Reading a series of minibinder designs against a ferredoxin

The target is the non-heme iron oxygenase ferredoxin subunit.

Target sequence: MAGHRIADFASIAPGTTRPYKLDGVDILLCNVGGEFYAIEDYCTHDGAPLDAGTLNGRCILCPRHGATFDVTTGEALTLPAVMPVPSFPVRREGDELIVEL

Starting minibinder: SNGMKEFTIEEVREQTQAILMAFYNDYDDEEVKEKVLDFLEALEEMIKESPKLDEEGQKEHIMELLMALNALLDELDEILERRAQ

Backbone model:
Amino acid sequence: MAGHRIADFASIAPGTTRPYKLDGVDILLCNVGGEFYAIEDYCTHDGAPLDAGTLNGRCILCPRHGATFDVTTGEALTLPAVMPVPSFPVRREGDELIVEL
Amino acid sequence: SNGMKEFTIEEVREQTQAILMAFYNDYDDEEVKEKVLDFLEALEEMIKESPKLDEEGQKEHIMELLMALNALLDELDEILERRAQ
């Protein structure tokens, strides 16, 4: 696994997300009540970007067909998604977050 | 079992109906409405037959429904994309 440093995470408000491209992978960084989680930025149903969706608590809503995922685990919660989105460990080191791919 | 979420037949029915009724209600398009109604009719017939099956047969029915739903959603998206062009 490779650690990737994110220095601008403080600008991500609670209840919002920000997309990043890290080592060629599309990542969605999610602020859930001050805790940060990282998942791949795509709906496993049809590949729609999740960054256009709405975060509510730990659930991200895909805007295309309404599939939802738990951003803390990557699990699919509602149809039409049935496969999880890959999730990645996130930790803090000083003023940066480290995302492990 | 390896990461795929398991849905009950009741969850599949309820959530499929919600998804497809959104298409029916949100788009004033005869082809979309016809395809939604046809699928919902087929869904109900499949649901009626599911309790007659053992556990493995019910799981196979659910997988068939999920595959058919994916195909329908792709088709509905294609119809609506053509209308938007």

Every structure and every effect on binding here is computed, not measured.

The starting minibinder is our working design, and the first edits to it are K5N, F23L and D77S. Binder Lys5, in a loop, rests on target Leu77 and pairs its backbone with target Val82. Binder Phe23, in helix 1, touches target His65, to which binder Asp77 in helix 3 hydrogen-bonds. After these edits, the binder is predicted to hold on far more loosely. No reliable bound structure emerges, and we cannot assign the loss to any one edit.

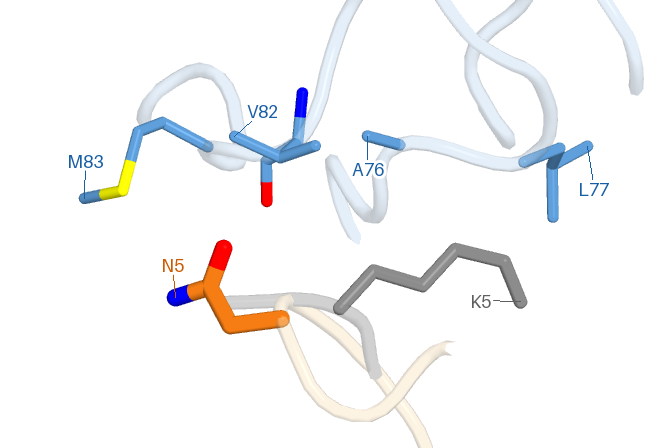
K5N beside target Leu77 and Val82, with the old side chain gray, the new one orange and target residues blue. Throughout, dashed lines are the polar contacts of just the one model drawn; the text counts only contacts that most of the models share.

Next is M4Y, where the binder's loop residue Met4 lies against target Val82 and Met83. The prediction is that binding goes down. Tyrosine reaches the same residues, so the contacts alone do not explain the drop.

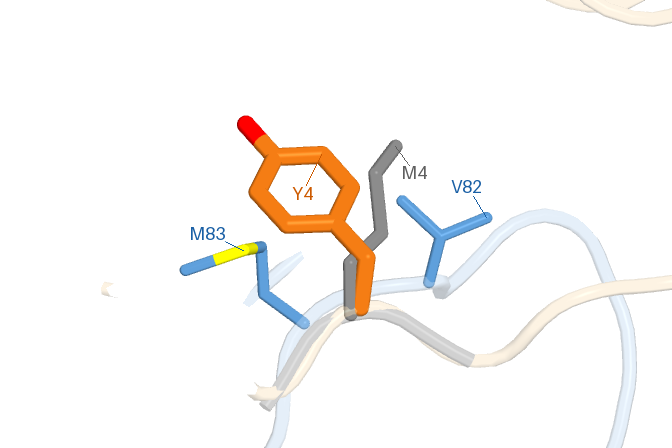
M4Y beside target Val82 and Met83.

The third design combines M4Y with F7N and Q15V. Along the loop from Met4, binder Phe7 covers target Thr78, Leu79 and Val82. Binder Gln15, in helix 1, touches target Leu79 and hydrogen-bonds to its backbone. This variant is expected to associate far less readily than the working design, and its placement is uncertain. Since M4Y alone costs less, the other edits probably add damage around target Leu79.

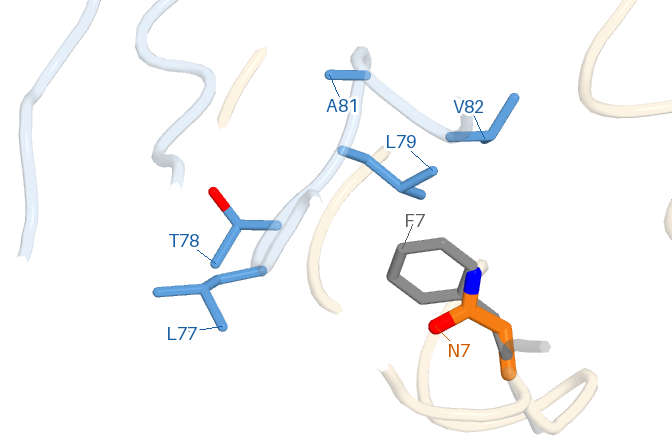
F7N, overlaid on the working design's pose, near target Thr78, Leu79 and Val82.

Now take F7V, I19Q and D77T. Binder Phe7 and the helix 1 residue Ile19 both contact target Leu79, while binder Asp77 bonds to target His65. On this prediction, the edits would make binding much weaker. There is no dependable pose to inspect, though less nonpolar cover for Leu79 and the missing carboxylate could each contribute.

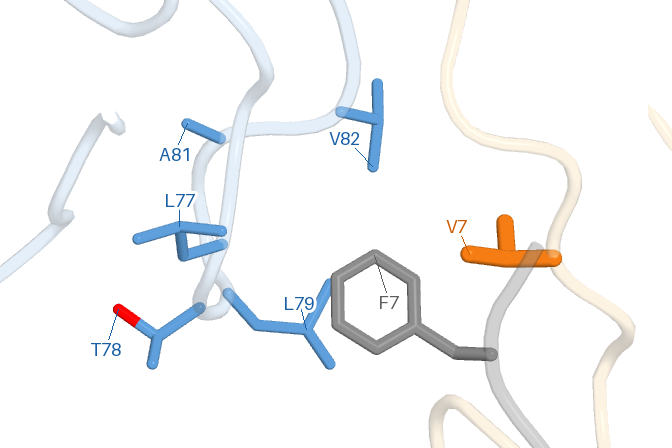
F7V near target Thr78, Leu79 and Val82.

L73Q changes a helix 3 leucine that sits against target His65 and Pro80. With the working design as the baseline, it lowers predicted affinity. The new contacts are unclear, but a polar amide is plausibly a poorer partner for those rings than a hydrocarbon side chain.

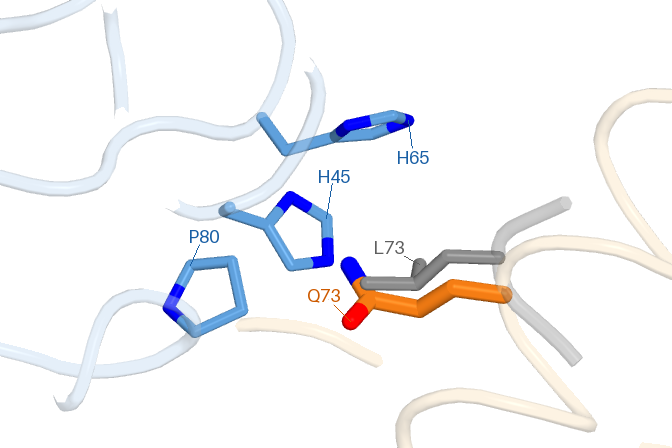
L73Q near target His45, His65 and Pro80.

Still working from the starting sequence, F7Y adds a hydroxyl to the binder ring that covers target Thr78, Leu79 and Val82. After this edit, the modelled binder grips the target more tightly. Tyr7 stays against target Thr78 and Leu79, no longer leans on Val82, and hydrogen-bonds to the backbone of Thr78, Leu79 and Ala81. Binder Lys5 also gains contact with target Ala76. Loops often leave backbone groups free for bonding, and the hydroxyl probably helps by satisfying them. F7Y joins the working design.

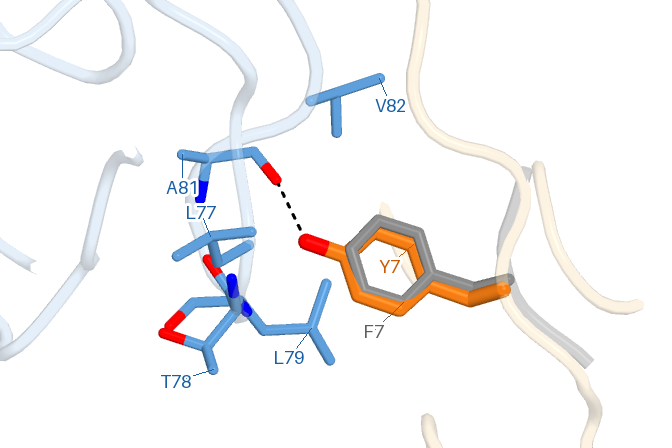
F7Y beside target Thr78, Leu79 and Ala81.

The next design carries I19R, N70D and D77A. Binder Ile19 touches target Leu79, and binder Asn70, in helix 3, hydrogen-bonds to target His45. Binder Asp77 now has a salt bridge to target Arg64 alongside its bond to His65. The computed call is that binding falls sharply, with no convincing pose. A charge beside a leucine and a lost salt bridge are both plausible costs, but these edits cannot be separated.

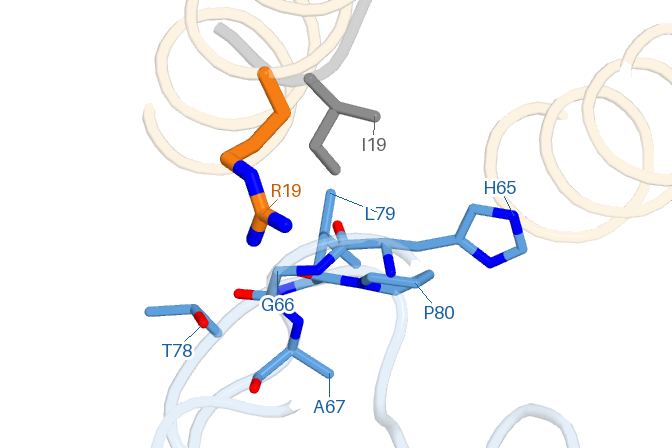
I19R, overlaid on the working design's pose, near target His65, Leu79 and Pro80.

Y7L replaces the binder tyrosine that bonds to the backbone of target Thr78, Leu79 and Ala81. The variant is predicted to associate much less readily, and it cannot be placed with confidence. Leucine is nonpolar but has neither ring nor hydroxyl, which suggests that a greasy side chain alone is not enough here.

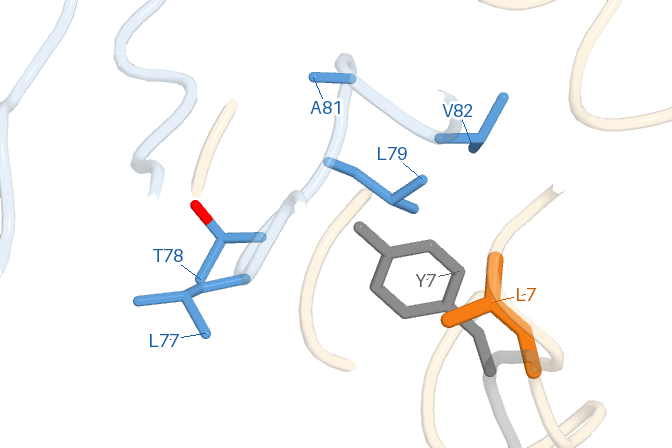
Y7L near target Thr78, Leu79 and Ala81.

N70H and L73I come together in helix 3, where binder Asn70 bonds to target His45 and binder Leu73 meets target His65 and Pro80. On this prediction, the pair would strengthen binding. Binder His70 lies against target His45 and hydrogen-bonds to the backbone of Pro80, while binder Ile73 keeps the leucine's partners and adds His45. A closer fit around these rings may explain the gain, though neither edit can be credited alone. Both enter the working design.

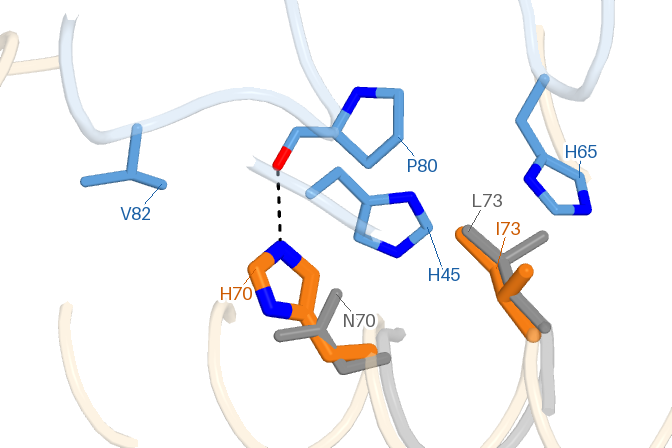
N70H and L73I beside target His45, His65 and Pro80.

Consider Q15W. Binder Gln15 currently touches target Thr78 and Leu79 and hydrogen-bonds to the latter's backbone. Relative to the working design, the edit greatly lowers computed affinity. Without a trustworthy pose we can only infer why: tryptophan may be too bulky for this spot and unable to reproduce the amide's bond.

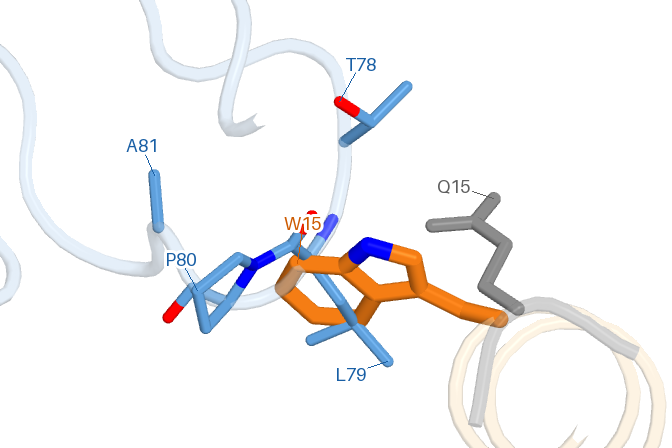
Q15W, overlaid on the working design's pose, near target Thr78 and Leu79.

Another design makes Y7K, H70F and D77L. Binder Tyr7 bonds to the target backbone around Leu79, binder His70 to that of Pro80, and binder Asp77 to target Arg64 and His65. After these edits, the binder is expected to hold on far more loosely, and its position is unresolved. Each edit removes a group that was hydrogen-bonding to the target, so the cost may be shared.

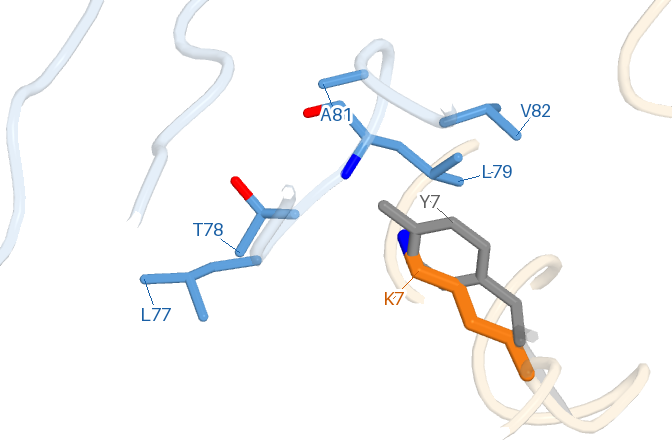
Y7K, overlaid on the working design's pose, near target Thr78, Leu79 and Ala81.

M4E and Y7V both alter the binder loop, where Met4 meets target Val82 and Met83 and the tyrosine lies on target Thr78 and Leu79. The call here is that predicted binding is far down. No clear bound arrangement appears. Valine probably cannot span the tyrosine's reach, and glutamate may suit its nonpolar neighbours poorly.

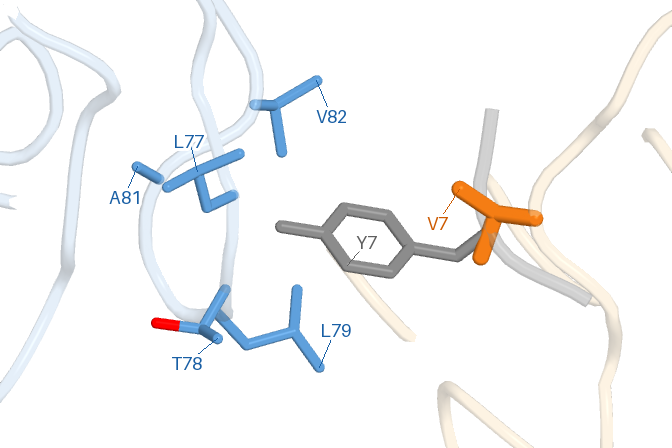
Y7V, overlaid on the working design's pose, near target Thr78, Leu79 and Val82.

F23Y and L69Y put tyrosines in helices 1 and 3. Binder Phe23 rests on target His65, whereas binder Leu69 only grazes target Leu79. The variant is modelled as associating far less readily, with no settled pose. Crowding or a buried hydroxyl without a partner could be responsible, at either position.

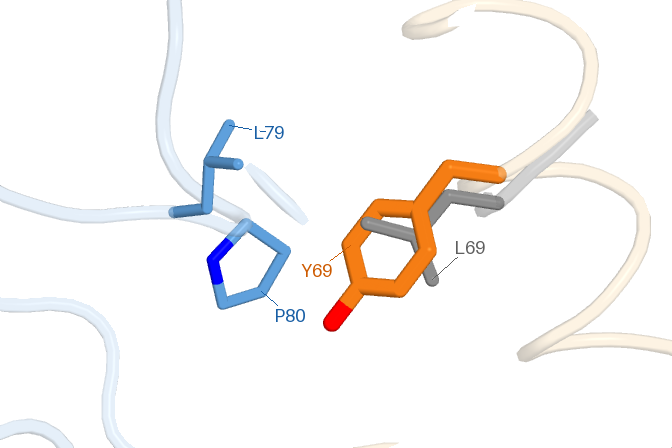
L69Y near target Leu79 and Pro80.

Next come N2S and I19E. The binder's loop residue Asn2 just brushes target Met83 and Pro84, and binder Ile19 sits against target Leu79. On this prediction, binding would be much weaker. The new contacts cannot be read reliably. A charge beside Leu79 seems the likelier cause, although I19E is not tested alone.

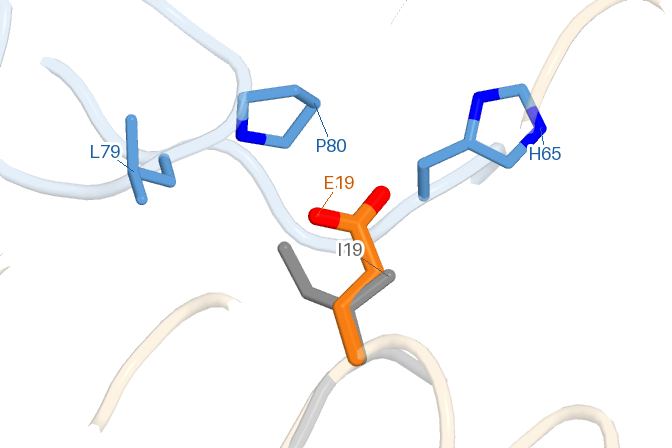
I19E, overlaid on the working design's pose, near target His65, Leu79 and Pro80.

M4P puts proline where binder Met4 contacts target Val82 and Met83. Against the working design, predicted affinity stays about level. Pro4 keeps only the Met83 contact, suggesting that this position need not touch Val82. The working design retains methionine.

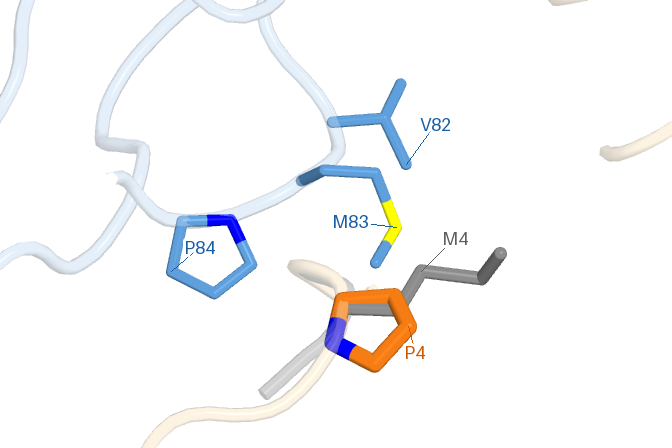
M4P beside target Val82, Met83 and Pro84.

Y7Q exchanges the binder's tyrosine, bonded to the backbone of target Thr78, Leu79 and Ala81, for a flexible amide. After this edit, the predicted hold is far looser and no pose is well supported. Glutamine can form hydrogen bonds, but it presumably lacks the reach and flat packing surface of the ring.

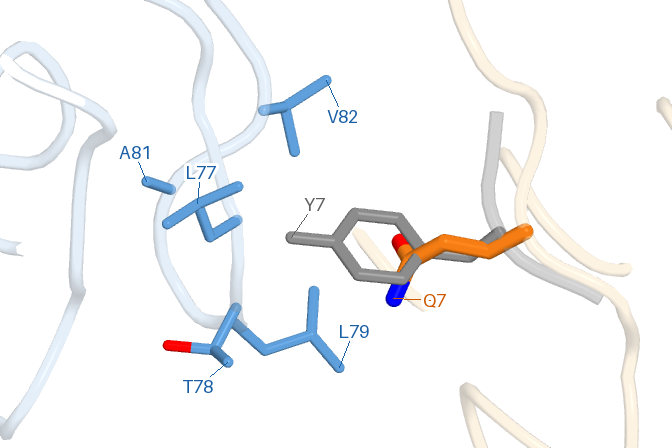
Y7Q, overlaid on the working design's pose, near target Thr78, Leu79 and Ala81.

Now take K5R, P51D and L66I. Binder Lys5 touches target Ala76 and Leu77 and pairs with the backbone of Val82. Binder Pro51, in helix 2, has no lasting target contact, and binder Leu66, in helix 3, meets target Leu79. The computed call is that binding is up. Binder Arg5 keeps the backbone pairing, lies against target Ala76 and Val82, and hydrogen-bonds to the backbone of Ala76 and Leu77. Binder Ile66 stays on target Leu79, binder Val12 regains the contact it had there at the start, and binder Asp51 makes no consistent contact. Arginine's added bonds are a plausible explanation, but no variant isolates them. All three edits are carried forward.

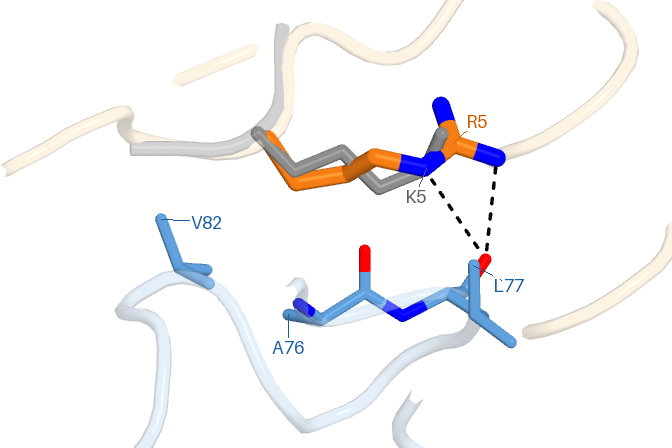
K5R beside target Ala76, Leu77 and Val82.

This is the best design of the series, predicted to bind far better than the start. It carries K5R, F7Y, P51D, L66I, N70H and L73I.

Final sequence: SNGMREYTIEEVREQTQAILMAFYNDYDDEEVKEKVLDFLEALEEMIKESDKLDEEGQKEHIMELIMALHALIDELDEILERRAQ

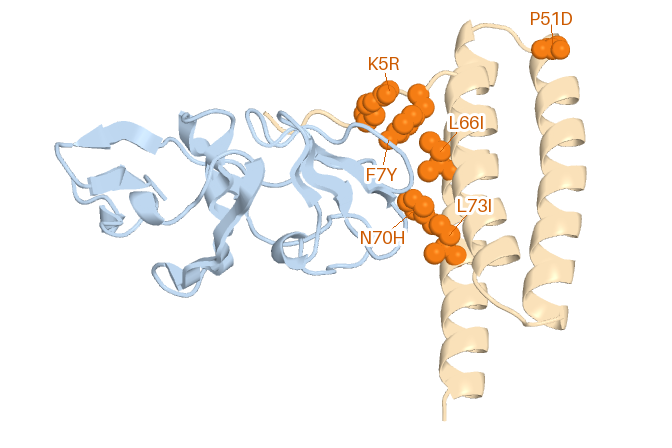
The whole final complex, with the target pale blue, the binder pale orange and side chains that differ from the start as orange spheres.

The predictions favor a binder that surrounds target Leu79 with nonpolar side chains, here its own Val12, Ile19 and Ile66, while hydrogen-bonding to the backbone of the same target loop. The clearest preference is for tyrosine at binder position 7: phenylalanine ranks lower, and leucine and glutamine far lower. Binder Gln15 and Arg5 extend the backbone bonding, though arginine is judged only alongside other edits. At binder position 4, methionine and proline serve about equally.

Around target His45, His65 and Pro80, the predictions favor binder His70 and Ile73 as a pair, with binder Phe23 also against His65. Binder Asp77 supplies an acid for target Arg64 and His65, despite lying near the like charge of target Asp46.

On the binder, the predictions argue against tyrosine at position 4, tryptophan at 15 and glutamine at 73. More tentatively, because the evidence comes from combined edits, they also disfavor polar or charged side chains at 19, replacing Asp77, and placing tyrosines at both 23 and 69.